# Reading a minibinder interface on the KH-like domain of Der

The surface covered by this binder is a set of β-strands, bordered by loops and a helix, on the KH-like domain of the GTPase Der from Symbiobacterium thermophilum. The strands mix aromatic and small side chains, and several arginines lie around them. The binder, a 92-residue miniprotein, faces this surface with its third and fourth helices.

Target sequence: RRISTRELNDLVREAVALNPPPSDKGRRLKIFYATQPHVSPPGFVFFVNDSELVHFSYQRYLENQLRQTYAFEGTPINLYFRTRE

Starting binder: SLQAQLREVLRRRFEENGASDASDVTDVAAEIFREVFGSPDPEVRESFQELIEELIDESDDIDDAIRFAAEVMVVYVEINGLDEPLEAFLRQ

The predicted pose of the binder on its target:
């Protein structure tokens, strides 16, 4: 159940366009790129400007987008957020 | 740091191979990835290579390519629990 890096990043771009991350004290979460480093269980890494900007509700939103698009319903999936640099 | 040490190793091997293009960084990174992971899961290796290739397509700067490859590799190592193998590799 591996999603190609291209497909994953297209999904993330679309998800962000539909529901842009909220601003938090003048800063906004930016997702630079994502990848799937493992499949059992599916695990996704998002490289971001600041992992402290990832609010629980936005993490849940991204998780729901993945579950709906790739049929991960009922499957545990892991999301990891890493601050780039 | 592990990331800084990886950048140094990547640069050294890039230069030793006589490489001159940022796309050659992908090949060097793949070599190191195989050495650290030992018996790599093909799906993990493919996702790493695809990401590095996409990042390099966006940049023709060799220094940026090396930085991206090191950053991604550290994350993959951490998520897959291979910190100790990476540290052992770097001590060589």
């Amino acid at each position: 159940r591996r999603i190609s890096t291209r497909e994953l990043n297209d999904l993330v771009r679309e998800a962000v366009a539909l529901n842009p991350p909220p601003s938090d004290k003048g800063r906004r979460l930016k997702i630079f790129y994502a990848t799937q480093p493992h499949v059992s269980p599916p695990g996704f890494v998002f490289f971001v400007n600041d992992s402290e900007l990832v609010h629980f509700s936005y993490q849940r939103y991204l998780e729901n987008q993945l579950r709906q698009t790739y049929a991960f319903e009922g499957t545990p999936i892991n999301l990891y957020f890493r601050t780039r640099e | 740091s592990l990331q800084a040490q990886l950048r140094e190793v990547l640069r050294r091997r890039f230069e030793e191979n006589g490489a001159s293009d940022a796309s050659d960084v992908t090949d060097v990174a793949a070599e190191i990835f195989r050495e650290v992971f030992g018996s790599p899961d093909p799906e993990v290796r493919e996702s790493f290579q695809e990401l590095i290739e996409e990042l390099i397509d966006e940049s023709d700067d060799i220094d940026d390519a090396i930085r991206f490859a090191a950053e991604v590799m550290v994350v993959y190592v951490e998520i897959n629990g291979l910190d100790e193998p990476l540290e052992a590799f770097l001590r060589q």

Every structure and every effect on binding described here comes from computer prediction, and none is measured.

Initially, binder helix 3 places Glu50 by target Arg2, Leu51 on target Thr35, Glu54 on target Thr5 and Leu55 on target Tyr33. Helix 4 lays Val75, Tyr76 and Ile79 across the strands and the loop containing target Pro37, while its Glu71 and Glu78 pair with target arginines. Each step mutates the incumbent, the best design so far, and is compared with it. Mutations are always in the binder, and target residues are marked as such.

## 1. Val75→Trp

The prediction places Val75→Trp far below the incumbent. Val75, in helix 4, rests against target Val45 and Phe47, and with tryptophan there is no reliable bound structure. A large indole probably cannot fit where the helix lies so close to the strands.

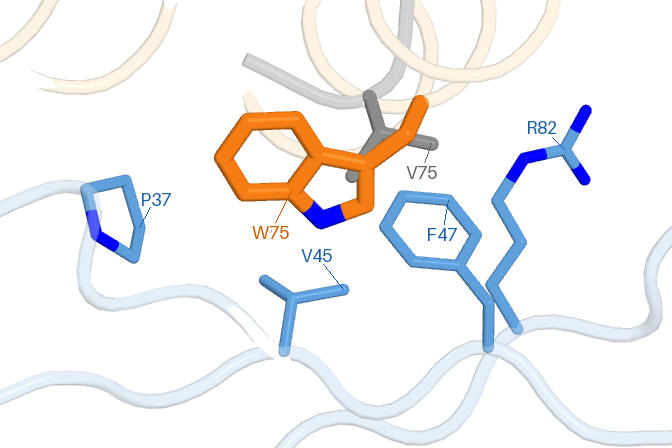
Val75→Trp beside target Pro37, Val45, Phe47 and Arg82, with the old side chain gray, the new one orange and target residues blue. These views use one predicted model apiece and draw its polar contacts as dashes; some don't hold up in repeat predictions, and the text doesn't count them.

## 2. Phe68→Met/Glu71→Asn

According to the prediction, the Phe68→Met/Glu71→Asn variant binds about as well as the incumbent, which stays. Either side chain at position 68 only grazes target Arg84. Asn71 gives up glutamate's hydrogen bond to target Tyr33 and salt bridge to target Arg84, but lies against target Phe47 and Arg84. Those polar bonds seem dispensable, perhaps because water competes for them.

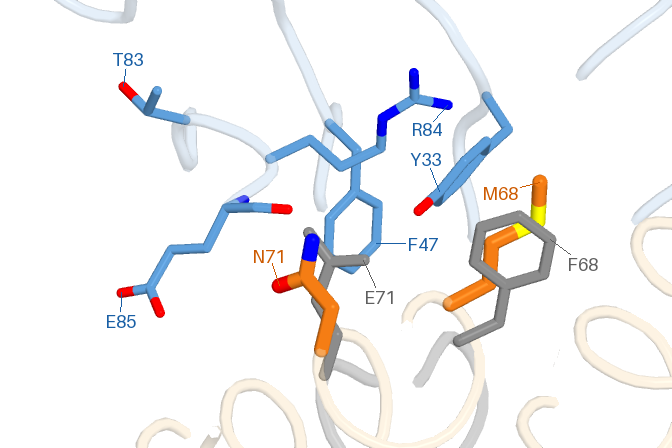
Phe68→Met/Glu71→Asn with target Tyr33, Phe47, Thr83, Arg84 and Glu85.

## 3. Glu43→Asp/Glu71→Gly

The sequence containing Glu43→Asp/Glu71→Gly is predicted to bind more loosely, and its placement is uncertain. Glu43, in helix 3, has no lasting target contact to lose. Glycine at 71 removes the packing on target Phe47 that asparagine retains, and may also destabilize helix 4, although the two mutations cannot be separated.

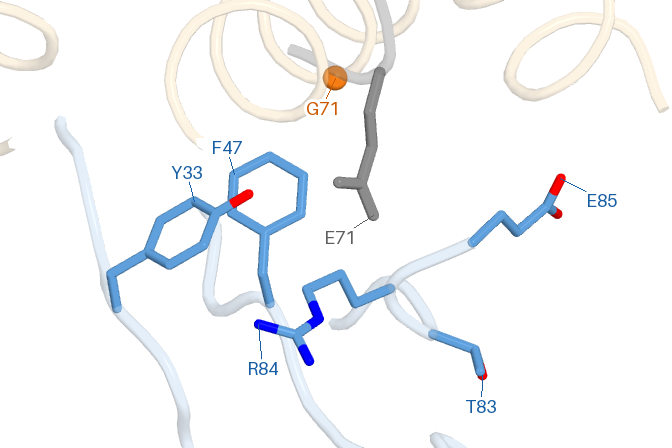
Glu71→Gly with target Tyr33, Phe47, Thr83, Arg84 and Glu85.

## 4. Glu46→Trp/Arg67→Trp

The predicted effect of Glu46→Trp/Arg67→Trp is much weaker binding. Glu46 has no persistent target contact, and Arg67 sits near the like charge of target Arg84. Removing that repulsion could help in principle, yet no dependable complex emerges. Either bulky ring may be disruptive, but the contacts cannot tell us.

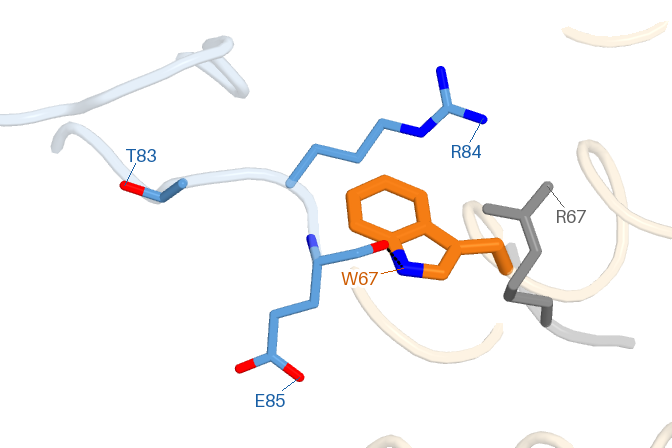
Arg67→Trp near target Thr83, Arg84 and Glu85.

## 5. Tyr76→Gly/Asn80→Leu

Tyr76→Gly/Asn80→Leu is expected to make a looser binder than the incumbent. Tyr76 lies against target Pro37, while Asn80, a turn further along helix 4, has no regular partner. The variant cannot be docked with confidence. Losing a ring that covers proline is a plausible cause, though Leu80 may contribute.

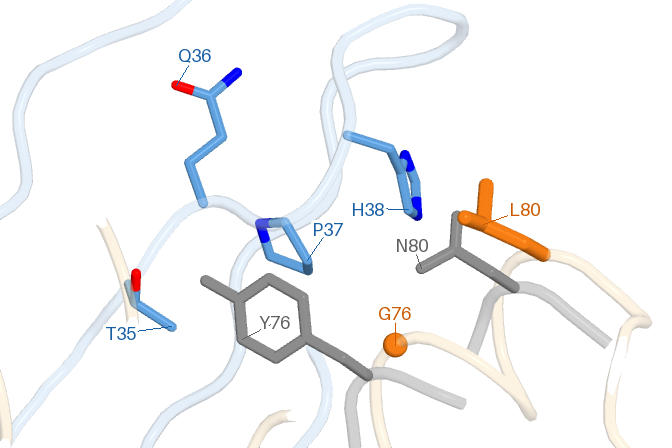
Tyr76→Gly/Asn80→Leu beside target Thr35, Gln36, Pro37 and His38.

## 6. Glu54→Tyr/Glu71→Asn

Our model suggests that Glu54→Tyr/Glu71→Asn greatly enhances recognition of the target, and this becomes the incumbent. Glu54 touches only target Thr5, whereas tyrosine extends along the target helix, packing on Thr5 and Asn9 and hydrogen-bonding to Arg13. Asn71 repeats its contacts from step 2. Binder Leu51 and Val72 now reach target Phe47, while Val75 leaves target Val45.

Since Asn71 belongs to a neutral pair in step 2, the tyrosine, with its broad face and polar tip, is the likelier source of the gain. It is not tested alone, however.

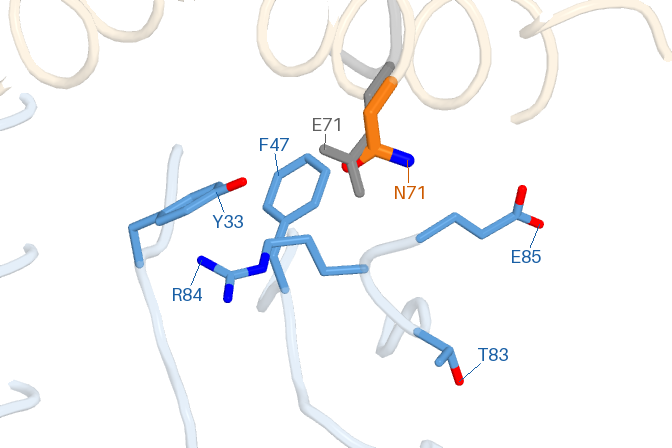
Glu71→Asn with target Tyr33, Phe47, Thr83, Arg84 and Glu85.

## 7. Glu50→Thr/Val75→Trp

Glu50→Thr/Val75→Trp falls far below the incumbent in the prediction, with no trustworthy bound arrangement. In the incumbent, Glu50 forms a salt bridge with target Arg2 and hydrogen-bonds to target Thr5, and Val75 contacts target Phe47 and Arg82. Short, neutral threonine cannot supply the salt bridge, but step 1 suggests that tryptophan alone could explain the loss.

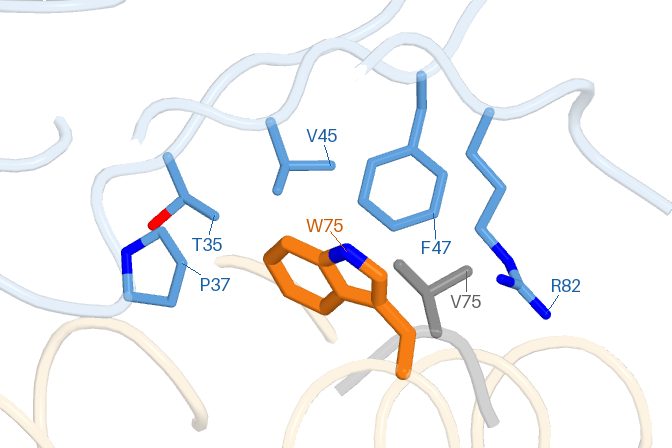
Val75→Trp among target Thr35, Pro37, Val45, Phe47 and Arg82.

## 8. Leu51→Ser

According to the prediction, the Leu51→Ser variant binds better, so it replaces the incumbent. Leucine, in helix 3, packs against target Tyr33, Thr35 and Phe47. Serine instead hydrogen-bonds to target Thr5 and Thr35. Binder Val75 loses target Arg82, but helix 3 gains contacts: Glu43 with target Arg2, Val44 with target Pro37, and Ser47 with the backbone of target Gln36.

A small hydroxyl side chain probably both satisfies the threonines and lets the helix settle closer. More hydrophobic bulk does not always make a better interface.

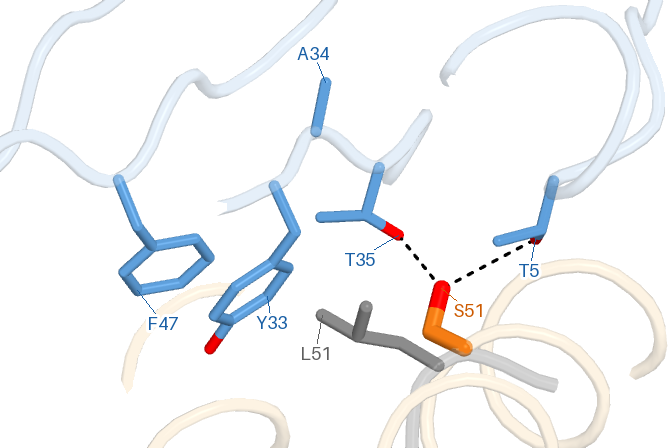
Leu51→Ser among target Thr5, Tyr33, Ala34, Thr35 and Phe47.

## 9. Val72→Ala/Ile79→Thr

The sequence containing Val72→Ala/Ile79→Thr is predicted to bind far more loosely. Alanine loses valine's contact with target Tyr33. Thr79 keeps target Pro37 and Tyr80 but, unlike isoleucine, misses target Val45. Binder Val44 also leaves target Pro37, and Tyr76 loses its bond to the backbone of target Gln36. Both mutations strip nonpolar surface from helix 4, which probably leaves the interface underpacked.

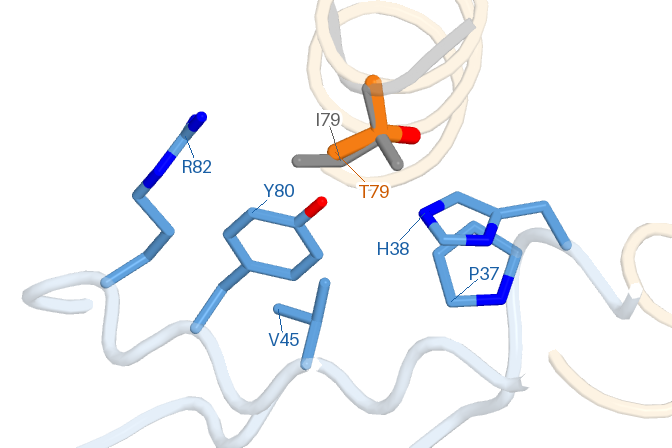
Ile79→Thr among target Pro37, His38, Val45, Tyr80 and Arg82.

## 10. Tyr76→His

The predicted effect of Tyr76→His is weaker binding. Histidine preserves tyrosine's hydrogen bond to target Thr35 and its contact with target Pro37, but loses the packing on target Thr35 and the backbone bond to target Gln36. Nearby contacts shift too, with binder Val72 leaving target Tyr33 and Val44 leaving target Pro37. The smaller, more polar ring seems to cover this site less well.

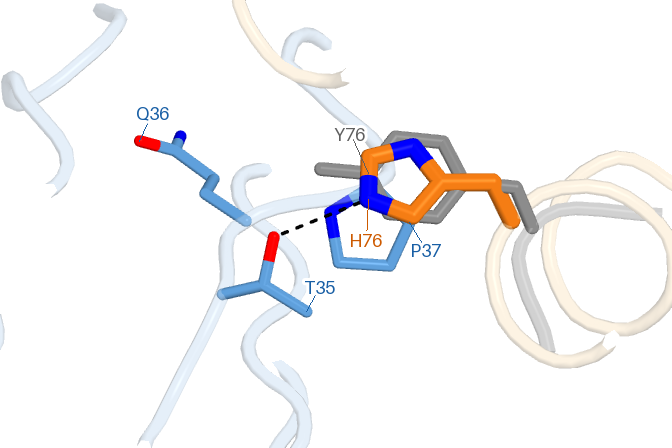
Tyr76→His beside target Thr35, Gln36 and Pro37.

## 11. Glu46→Leu

Glu46→Leu is expected to leave binding about as tight, and is not kept. By now Glu46 forms a salt bridge with target Arg2, and leucine packs against that arginine instead. Nonpolar contact may compensate, or the bridge may matter little while binder Glu50 also pairs with this arginine.

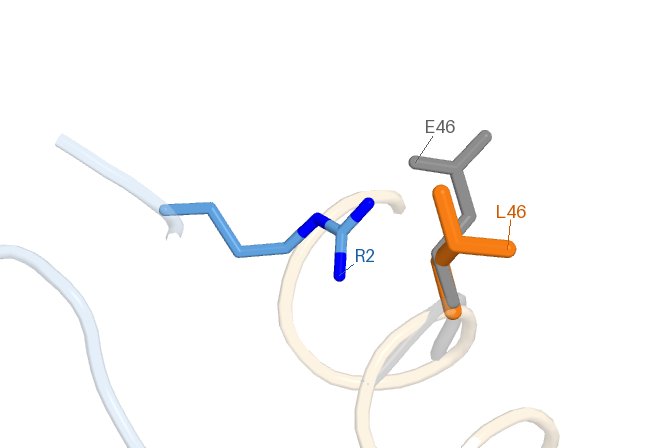
Glu46→Leu next to target Arg2.

## 12. Val44→Thr

Our model suggests that Val44→Thr severely hinders recognition of the target. Val44, in helix 3, rests on target Pro37, which threonine hardly reaches. Binder Glu50 loses a hydrogen bond to target Thr5, while Tyr54 gains target Arg6. Exchanging a methyl for a hydroxyl may be costly in nonpolar surroundings, but these modest contact changes do not explain so large a drop.

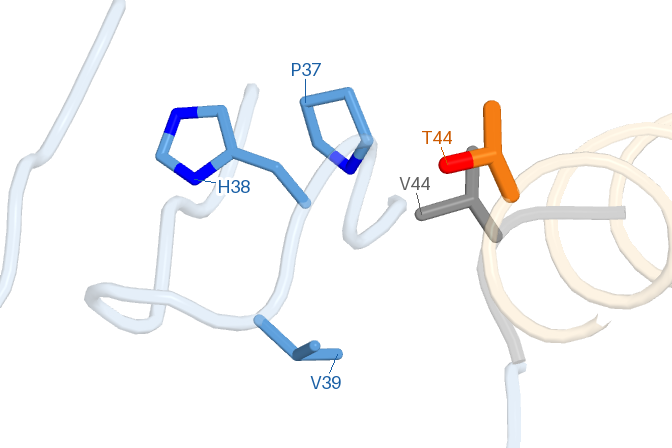
Val44→Thr beside target Pro37, His38 and Val39.

## 13. Glu50→Lys

The prediction puts Glu50→Lys far below the incumbent. Glutamate pairs with target Arg2 and accepts hydrogen bonds from both the backbone and side chain of target Thr5. Lysine merely brushes target Thr5 and Tyr33. Helix 3 rearranges its contacts: Glu43 replaces Glu46 in bridging to target Arg2, and Tyr54 leaves target Thr5. A positive group probably suits neither the arginine nor the hydrogen-bond donors here.

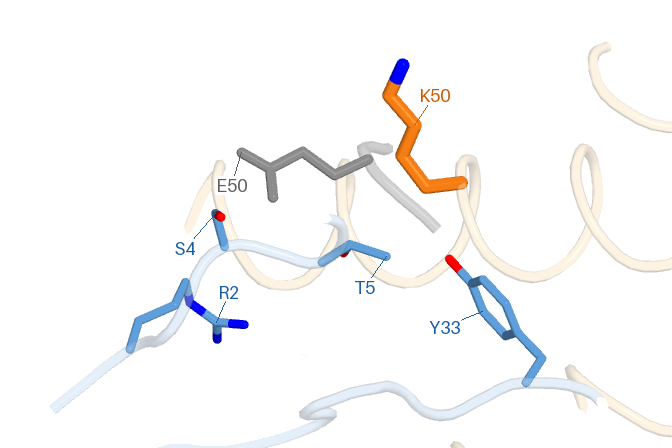
Glu50→Lys among target Arg2, Ser4, Thr5 and Tyr33.

## 14. Val72→Ile/Tyr76→Phe

According to the prediction, the Val72→Ile/Tyr76→Phe variant binds better, and it takes over as incumbent. Where valine touches target Tyr33, isoleucine packs on target Thr35 and Phe47. Phe76 gives up tyrosine's hydrogen bonds but lies against target Thr35, Gln36 and Pro37. Fuller nonpolar packing may outweigh those bonds, though neither mutation can be credited alone.

Binder Tyr54 gains target Arg6, while the Val44 contact and Glu50 bond lost in step 12 disappear here too. Those losses alone are therefore a poor explanation for that earlier drop.

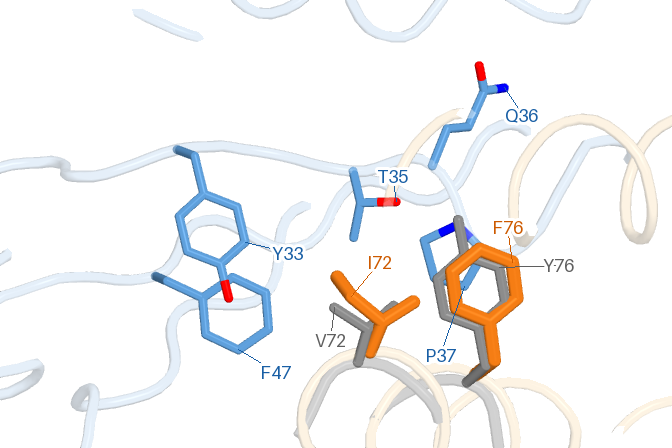
Val72→Ile/Tyr76→Phe among target Tyr33, Thr35, Gln36, Pro37 and Phe47.

## 15. Glu43→Gln/Asp57→Asn

The sequence containing Glu43→Gln/Asp57→Asn is predicted to bind with essentially unchanged tightness, so the incumbent stands. Gln43 touches target Arg2 and Val39 just as glutamate does. Asn57 loses aspartate's salt bridge to target Arg6. These charges, at opposite ends of helix 3's contact stretch, appear to add little.

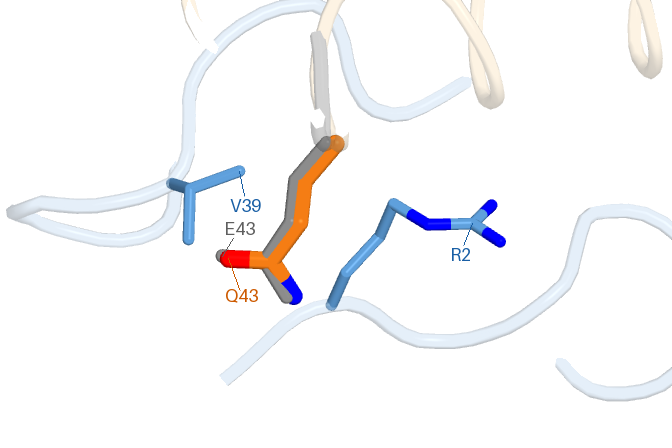
Glu43→Gln beside target Arg2 and Val39.

## 16. Asp57→Glu

The predicted effect of Asp57→Glu is that binding gets neither stronger nor weaker, and aspartate stays. Both acids form the salt bridge to target Arg6. The flexible arginine can presumably accommodate either length.

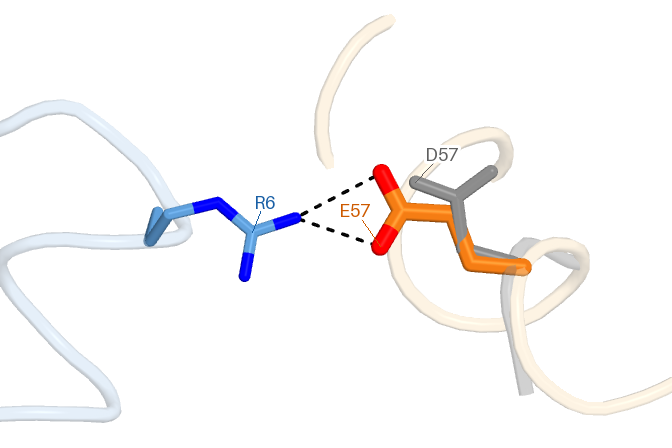
Asp57→Glu next to target Arg6.

## 17. Phe68→Met

Phe68→Met is expected to leave the binder about level with the incumbent, and is not adopted. Phe68 has no lasting target contact, whereas methionine reaches target Tyr33. Binder Arg67 gains target Glu85 and Asn71 gains target Phe47, but Ile72 loses target Thr35 and Phe47, and Asp57 loses its salt bridge. The gains and losses may simply cancel.

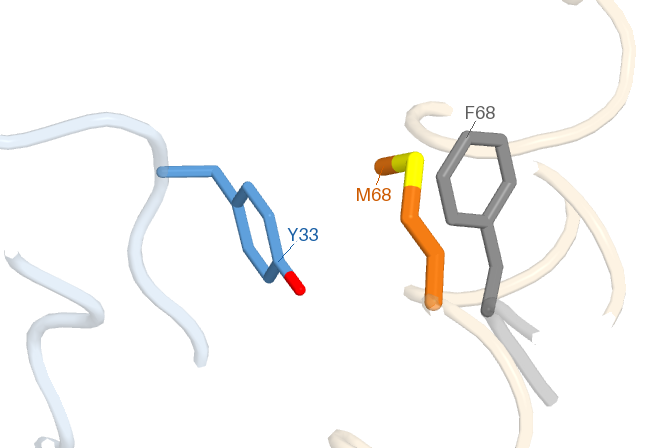
Phe68→Met next to target Tyr33.

## What the predictions favor

The best design comes from step 14 and carries Leu51→Ser/Glu54→Tyr/Glu71→Asn/Val72→Ile/Tyr76→Phe. It is predicted to bind far better than the starting binder, with a confidently modelled interface.

Final binder: SLQAQLREVLRRRFEENGASDASDVTDVAAEIFREVFGSPDPEVRESFQESIEYLIDESDDIDDAIRFAANIMVVFVEINGLDEPLEAFLRQ

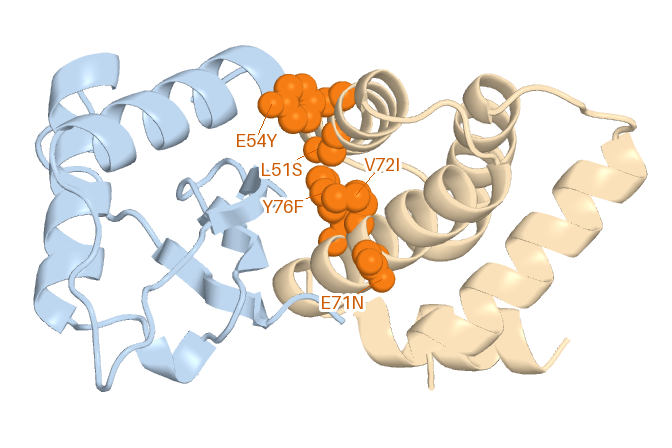
The whole final complex, with the target pale blue, the binder pale orange and side chains that differ from the start as orange spheres.

Along helix 3, the predictions favor an acid at 50 facing target Arg2 and Thr5, and a small hydroxyl side chain at 51 between target Thr5 and Thr35. They also favor nonpolar valine at 44 and, on evidence from a paired mutation, tyrosine at 54 along the target helix.

Along helix 4, they favor closely fitted hydrophobic residues: Ile72 on target Thr35 and Phe47, compact Val75 on target Val45 and Phe47, a six-membered aromatic ring at 76 against target Pro37, and Ile79 on target Pro37, Val45 and Tyr80. The support for positions 72 and 79 also comes from pairs.

Binder positions 43, 46, 57, 68 and 71 tolerate some substitution, and the salt bridges from 46, 57 and 71 appear optional. The predictions argue against tryptophan at 75, lysine at 50, threonine at 44 and histidine at 76. Less directly, they discourage glycine in helix 4, tryptophans at 46 and 67 together, and shrinking 72 and 79 together.